Interviewer: The target is Uncultured bacterium extrachromosomal DNA RGI00528, with the sequence: MKMEFIFDEEKLKQEGYTADACLNVIRKHFAKFNSPTIRETRQGFFEGAENDRGAFGSTTFLPHTKWFLKVIKEWYWYVDEGDGEGEQKEDGLKAFYEVKTGVY

The starting nanobody, numbered sequentially like the target, is: QVQLVESGGGLVQAEGSLRLSCLVSGDVDNIFMVGWYRQAPGKQREFVARILLFGKIRYADSVRGRFTISKDNSKKTLYLQMGSLQPEDTAVYYCRLSSSGEYWGQGTQVTVSS

Here is the predicted structure of the unmutated complex.
Amino acid sequence: MKMEFIFDEEKLKQEGYTADACLNVIRKHFAKFNSPTIRETRQGFFEGAENDRGAFGSTTFLPHTKWFLKVIKEWYWYVDEGDGEGEQKEDGLKAFYEVKTGVY
Amino acid sequence: QVQLVESGGGLVQAEGSLRLSCLVSGDVDNIFMVGWYRQAPGKQREFVARILLFGKIRYADSVRGRFTISKDNSKKTLYLQMGSLQPEDTAVYYCRLSSSGEYWGQGTQVTVSS
């Protein structure tokens, strides 16, 4: 399973954050699972094994923080649901807003 | 501890209907996926339906239009309404929950006779 975070640089500046500071929250969150299989292979792109699904799934708290929706530009989940279609790219922001508003 | 218990399976005639239930007990945080899978004798377990992320629903092509996944958060229960059942739908049906951990039920048998 993989997850990608792309921040809006202008919104980061407006809020007084850096991309690295925001990513540190996410890095610390993954570190709580004490999993050597989750790696940040490039800035804001995390890769893990099958047994890391719970760690990635627990990031659903992020849209409920005071900062995440203010500065996030794109948020992707790369998930293999075991349906024979392999790993699929899911838009986490689109999914969040489609459920919240009931339209999309 | 989190436990998933399926119920509602049984023997039904072709073109019949069944409603499966999956009761979730225990403390569960950060649920991002709930779903139904099935395994017929001699086959690999296959995806049936799921609710992913914040509520996005997906069905396997073989069940789309015949099955409906839903949940009732107040009852901590996941449902699968199965209609227009065919002998090919005969399998053990499992519920799955993904959160900070991965959980499976023990399964409920569905048998569709001609």
């Amino acid at each position: 399973m993989k997850m990608e975070f792309i921040f809006d640089e202008e919104k980061l500046k407006q809020e007084g954050y850096t991309a690295d500071a925001c990513l540190n929250v996410i890095r610390k969150h993954f570190a709580k699972f004490n999993s050597p299989t989750i790696r940040e292979t490039r800035q804001g792109f995390f890769e893990g094994a099958e047994n890391d699904r719970g760690a990635f799934g627990s990031t659903t708290f992020l849209p409920h923080t005071k900062w995440f929706l203010k500065v996030i530009k794109e948020w992707y989940w790369y998930v293999d649901e075991g349906d024979g279609e392999g790993e699929q790219k899911e838009d986490g922001l689109k999914a969040f807003y489609e459920v919240k508003t009931g339209v999309y | 501890q989190v436990q998933l218990v399926e119920s509602g399976g049984g023997l039904v005639q072709a073109e019949g209907s069944l409603r499966l239930s999956c009761l979730v007990s225990g403390d569960v945080d950060n649920i991002f996926m709930v779903g139904w899978y099935r395994q017929a004798p001699g086959k690999q377990r296959e995806f049936v339906a799921r609710i992913l992320l914040f509520g996005k629903i997906r069905y396997a092509d073989s069940v789309r239009g015949r099955f409906t996944i839903s949940k009732d958060n107040s009852k901590k229960t996941l449902y699968l309404q199965m209609g227009s059942l065919q002998p090919e739908d005969t399998a053990v049906y499992y519920c799955r929950l993904s959160s900070s951990g991965e959980y499976w039920g023990q399964g409920t048998q569905v048998t569709v006779s001609s």

Designer: Every structure and binding outcome here is computed rather than measured.

Interviewer: Take R96I. The binder's R96, in CDR3, lies close to the like charge of target R53. What does isoleucine do there?

Designer: Predicted binding is reduced, and the complex has no reliable pose. Removing an apparent repulsion is not enough; perhaps a side chain branched so near the backbone fits this position poorly.

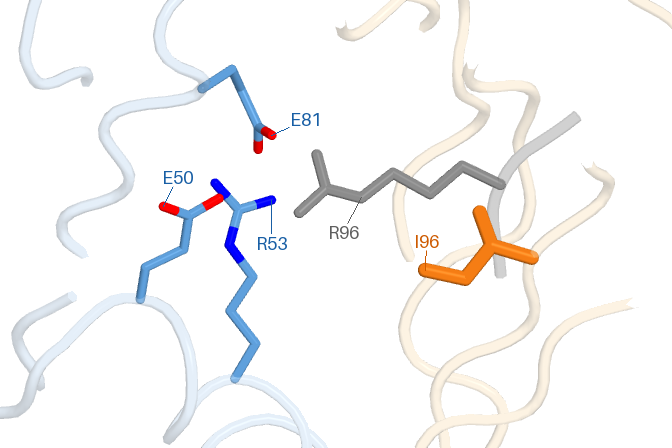
R96I beside target E50, R53 and E81, with the old side chain gray, the new one orange and target residues blue. Throughout, dashed lines are the polar contacts of just the one model drawn; some don't hold up in repeat predictions, and the text doesn't count them.

Interviewer: What about M33E? This CDR1 methionine only grazes target R53 and E81.

Designer: It reduces predicted binding, leaving the pose uncertain. Glutamate could pair with R53, but in this setting the nearby acid E81 may offset that attraction.

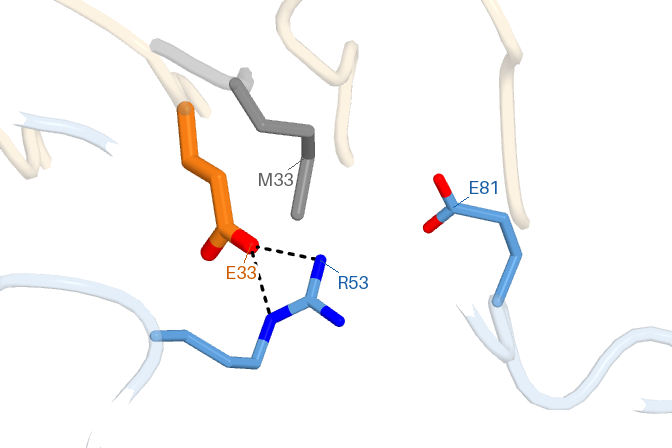
M33E with target R53 and E81.

Interviewer: In F32L/S98N, the binder's F32, in CDR1, rests against target R53, G57 and W77, while S98, in CDR3, just brushes R53.

Designer: Predicted binding drops, with no dependable placement. Leucine may be a poor substitute for a broad, flat ring, but I can't separate the two edits.

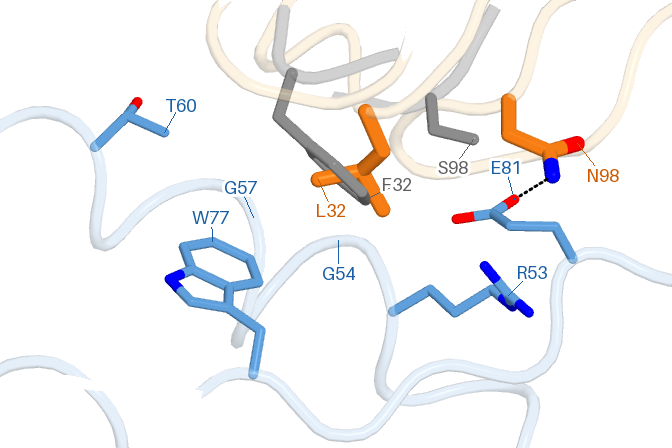
F32L/S98N with target R53, G54, G57, T60, W77 and E81.

Interviewer: R96D reverses the binder's charge next to target R53. What follows?

Designer: Reduced predicted binding, and no convincing pose. Opposite charges look attractive, but the target's acidic E50 and E81 are also in the area and may disfavor an aspartate.

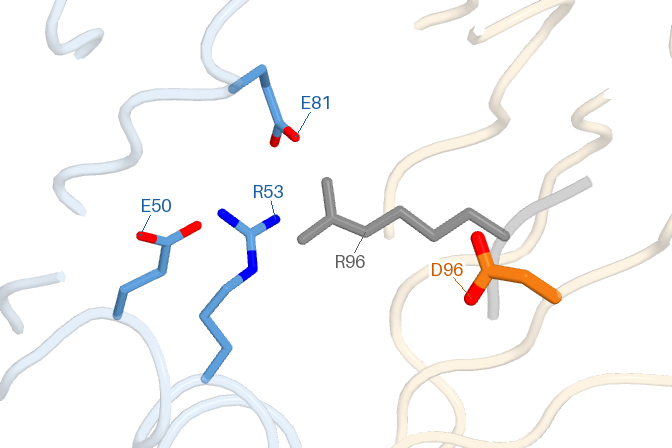
R96D with target E50, R53 and E81.

Interviewer: And R96L, replacing that same arginine near target R53 with leucine?

Designer: Predicted binding is essentially unchanged, so the starting design remains the template, the best so far. L96 makes no lasting target contact. Binder N30 gains target F33 and G54, and F32 gains M1, while L52 leaves E90. The positive charge appears dispensable. Since leucine is tolerated and isoleucine is not, shape may matter, though the contacts don't explain the difference.

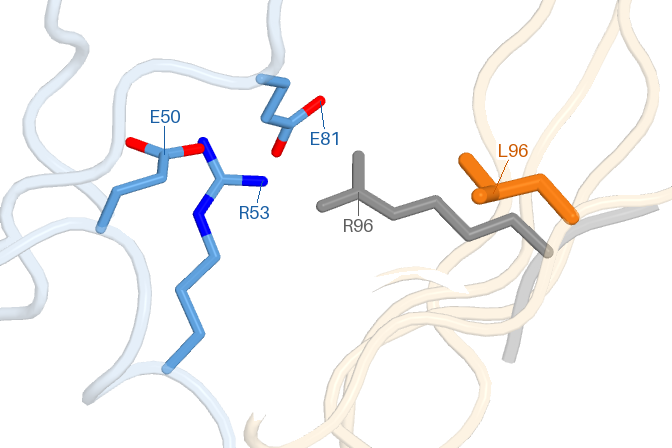
R96L with target E50, R53 and E81.

Interviewer: How does L52N/S98W fare? The binder's L52, in CDR2, lies against target E90, and S98 scarcely reaches R53.

Designer: It leaves predicted binding about level. The pose shifts: N52 hydrogen-bonds to target E81, and W98 packs against R53 and E81. Binder F54 gains target W77 but loses T60 and W75. The gains and losses may cancel, and neither edit is kept.

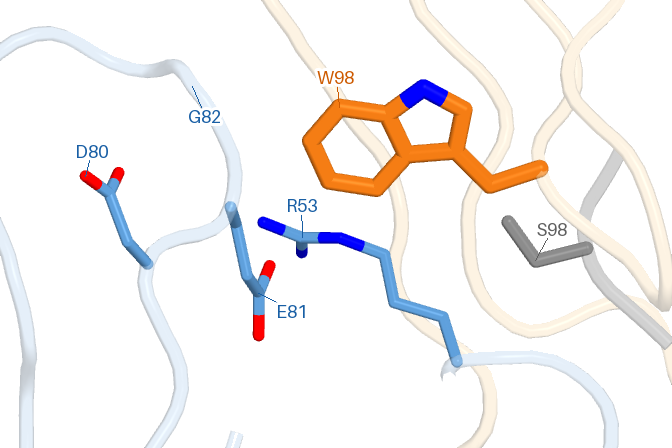
S98W with target R53, D80, E81 and G82.

Interviewer: S98K puts lysine where the binder's serine lightly touches target R53.

Designer: That reduces predicted binding, and no trustworthy pose emerges. Bulk alone is an unlikely cause, as tryptophan is accommodated alongside L52N. Repulsion between lysine and R53 is more plausible.

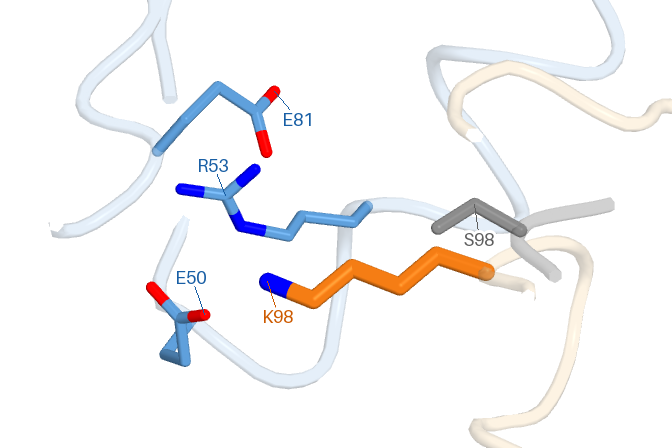
S98K with target E50, R53 and E81.

Interviewer: What happens with E102Y? This CDR3 glutamate packs against target R53 and forms a salt bridge with it.

Designer: There is no real change in predicted binding. In a shifted pose, Y102 hydrogen-bonds to R53 and lies against both it and target E50. Binder F32 picks up target M1 and V79, while K56 loses its salt bridge to E90. Tyrosine seems to be an even trade for the charge, and the template stays.

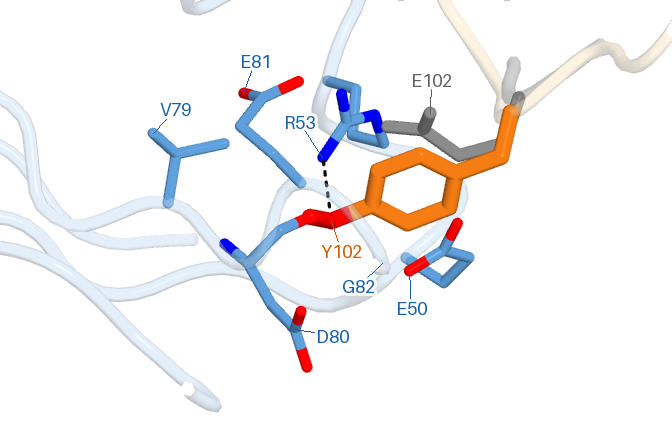
E102Y with target E50, R53 and V79 through G82, the old binder laid onto the new pose.

Interviewer: Consider F32N/G101P. Binder F32 contacts target R53, G57 and W77; G101, in CDR3, has no consistent contact.

Designer: Predicted binding is reduced, and the placement is unresolved. Asparagine gives up the aromatic surface, while proline restricts a flexible backbone. Either could be responsible, although both variants lacking F32 have lost ground.

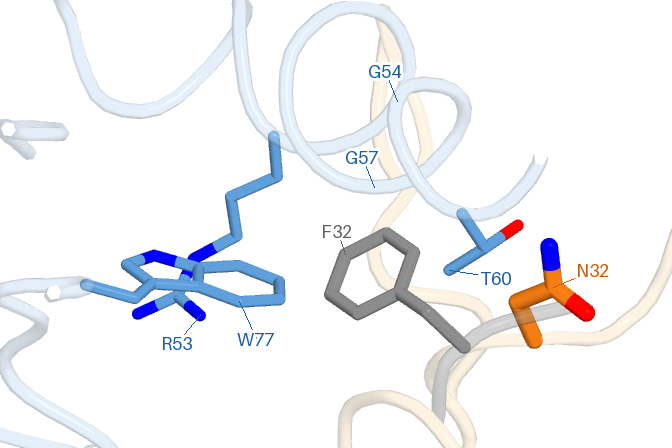
F32N with target R53, G54, G57, T60 and W77.

Interviewer: L52A trims the binder leucine that leans on target E90.

Designer: Predicted binding holds steady. Alanine makes no persistent target contact, which suggests that a hydrophobic side chain against this glutamate contributes little. The template keeps leucine.

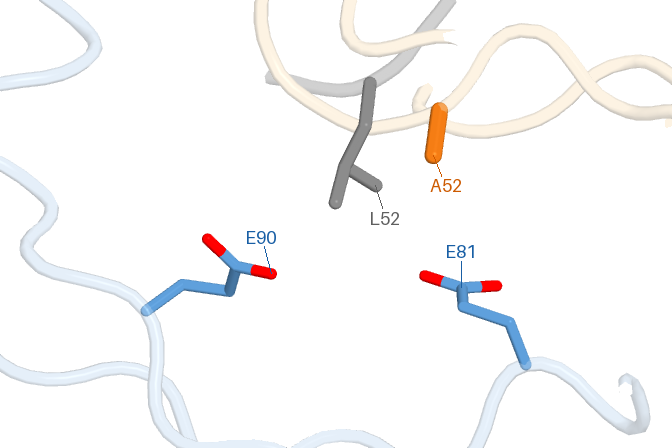
L52A with target E81 and E90.

Interviewer: And K56H, at the CDR2 lysine that forms a salt bridge with target E90?

Designer: Predicted binding is again about unchanged, and the edit is not adopted. Histidine hardly reaches E90, so the bridge seems expendable. Exposed charge pairs often add little, because water satisfies both partners well.

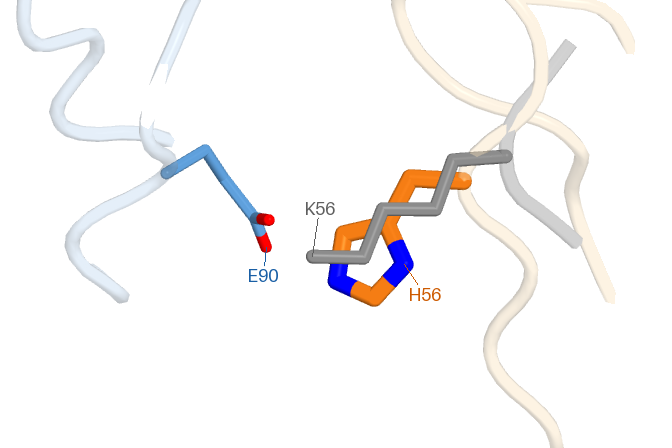
K56H with target E90.

Interviewer: M33D places a short acid where the binder's methionine skims target R53 and E81.

Designer: The result is reduced predicted binding, without a credible pose. As with glutamate on this template, a negative charge near E81 may cost more than R53 repays.

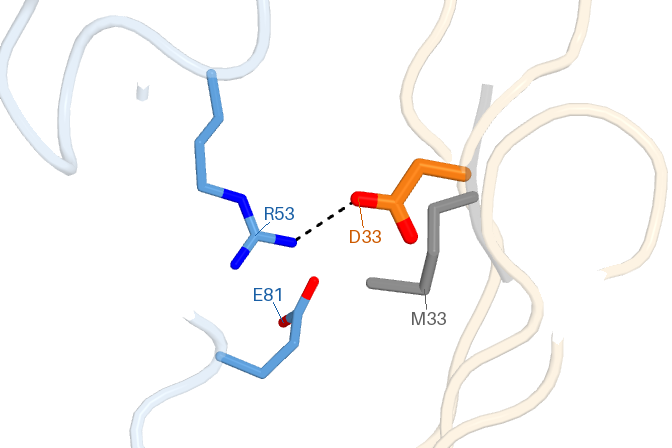
M33D with target R53 and E81.

Interviewer: What of F54V/R96D? The binder's F54, in CDR2, nestles among target T60, P63, W75, A95, F96 and V99, and R96 is near R53.

Designer: Predicted binding falls, and the pose is uncertain. Valine would probably underfill that largely hydrophobic pocket. However, R96D is already harmful alone, so this variant doesn't establish the cost of F54V.

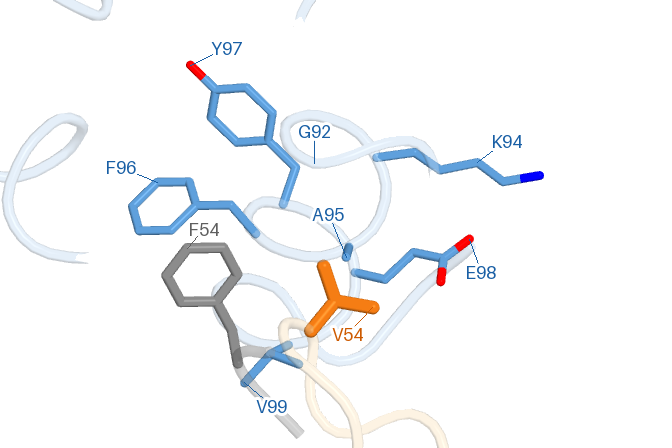
F54V with target G92 and K94 through V99, the variant laid onto the earlier design's pose.

Interviewer: F54Y adds a hydroxyl to the binder's ring in that same target pocket, between T60 and F96.

Designer: Predicted binding is improved, and this becomes the template. Y54 still packs against target A95, F96 and V99 and now hydrogen-bonds to the backbone of T60, though the contacts with P63 and W75 drop away. Tyrosine likely suits the site by keeping a ring against the hydrophobic wall while offering a polar tip to the backbone.

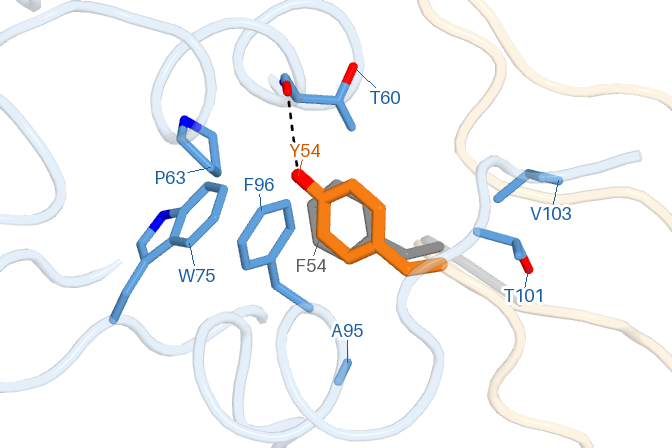
F54Y with target T60, P63, W75, A95 and F96.

Interviewer: On that template, what does S100H do? This CDR3 serine has only a glancing contact with target G54.

Designer: It reduces predicted binding, so it is left out. H100 reaches target F33, while binder L53 gains T60 and R58 gains Q88. Those additions don't explain the decline; more contacts need not mean a better fit.

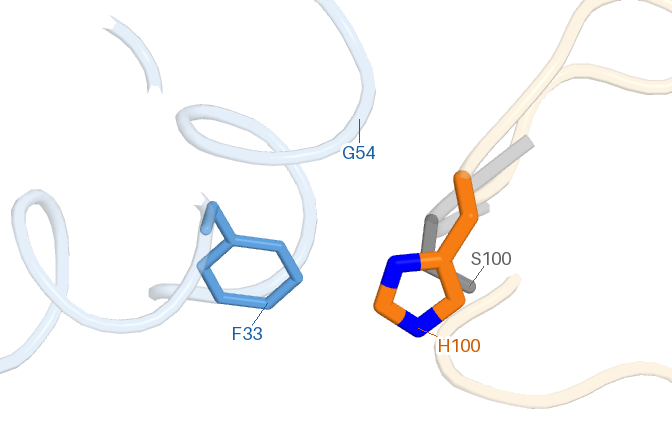
S100H with target F33 and G54.

Interviewer: And S98K here, where the binder's S98 now hydrogen-bonds to target R53?

Designer: Predicted binding is sharply reduced, with no reliable pose. The edit removes the serine's hydrogen bond and puts a positive charge beside the arginine, which together could explain the large loss.

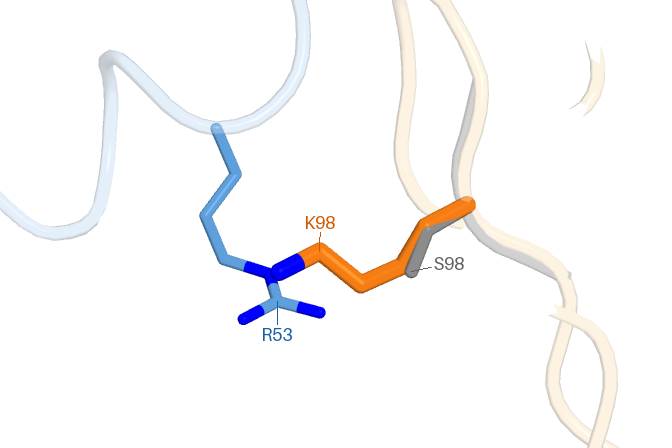
S98K with target R53, the variant laid onto the earlier design's pose.

Interviewer: K56V replaces the binder lysine that now both bridges to target E90 and packs against A95.

Designer: This improves predicted binding, and the template now carries F54Y/K56V. Valine packs against E90 and A95. The pose shifts, bringing binder N30 onto target G54, and F32 onto M1 and V79. Since merely losing the bridge with histidine made no difference earlier, the gain probably comes from compact hydrophobic packing and the reseating of CDR1.

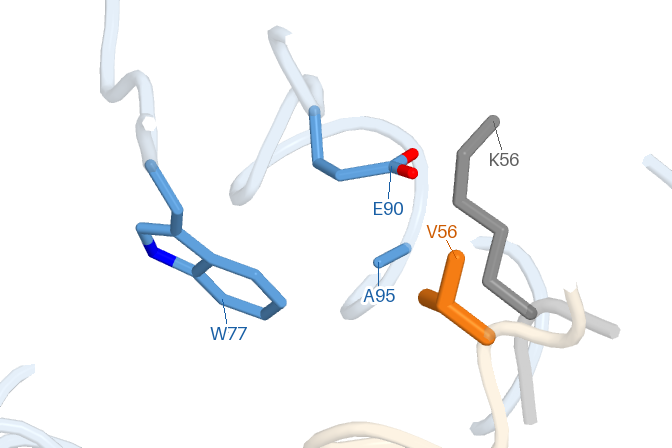
K56V with target W77, E90 and A95.

Interviewer: How does M33E behave on this template, where the binder's methionine only brushes target R53?

Designer: Predicted binding is about unchanged. E33 forms a salt bridge with R53, while binder V56 loses target A95. The shifted pose may accommodate an acid that the starting design could not, but with no net benefit, methionine stays.

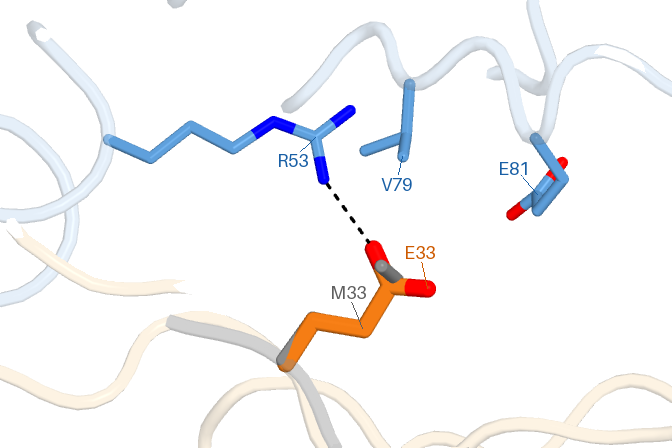
M33E with target R53, V79 and E81.

Interviewer: Take V34M/S100H. The binder's V34, in CDR1, has no stable target contact, and S100 grazes target N51 and G54.

Designer: Together they improve predicted binding, and both join the template. H100 packs against target F33 and G54, while M34 still makes no steady contact. Methionine might adjust the nanobody's internal packing, or the pose that came with K56V might suit histidine better. S100H alone was harmful on an earlier template and V34M has no separate variant, so neither edit can take the credit.

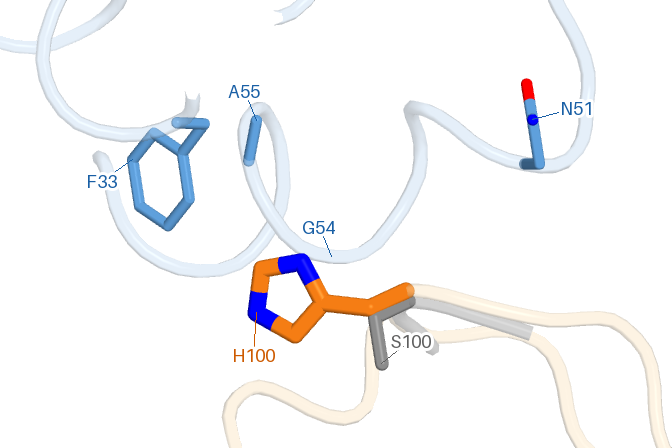
S100H with target F33, N51, G54 and A55.

Interviewer: Which design comes out best overall?

Designer: The one carrying V34M/F54Y/K56V/S100H. Its predicted binding is greatly improved over the start, and its modelled interface is confident. Its sequence is: QVQLVESGGGLVQAEGSLRLSCLVSGDVDNIFMMGWYRQAPGKQREFVARILLYGVIRYADSVRGRFTISKDNSKKTLYLQMGSLQPEDTAVYYCRLSSHGEYWGQGTQVTVSS

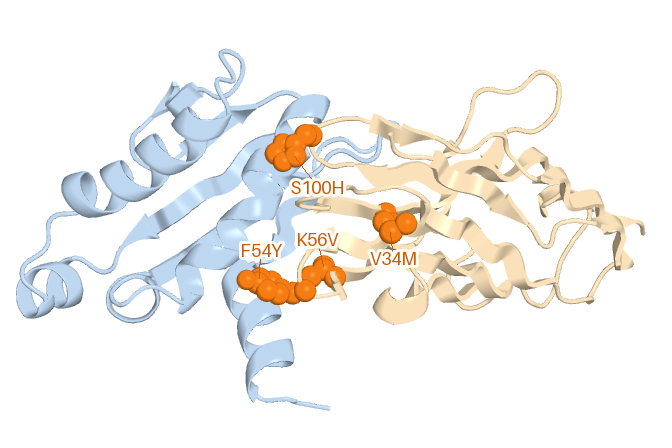
The final complex, with the target pale blue, the binder pale orange and side chains that differ from the start as orange spheres.

Interviewer: What does this target want from a binder?

Designer: The predictions favor hydrophobic packing supported by polar contacts. At binder position 54, they favor tyrosine, which finally sits among target T60, W75, W77, A95, F96 and V99, though its earlier hydrogen bond no longer appears. Beside it, a compact valine at 56 suits target E90 and A95. Binder L52 and L53 cover target W77, although position 52 was tolerant early on. F32, against target M1, R53, G57 and V79, looks worth keeping aromatic, though the evidence comes only from paired edits.

The target's acidic patch of E81, D83 and E90 is met by binder R50 and R58, with Y37 and F47 alongside, none of them varied here. In CDR3, R96 bridges to target E50, the neutral S98 hydrogen-bonds to R53, and histidine at 100 reaches F33, favored only in the company of M34 and V56.

The predictions argue against lysine at binder position 98 and isoleucine or aspartate at 96, and acids at 33 are at best neutral. Target R53 has acidic neighbors, so simply placing an opposite charge near it brings no predicted gain, and the same edit can fare differently once the template changes.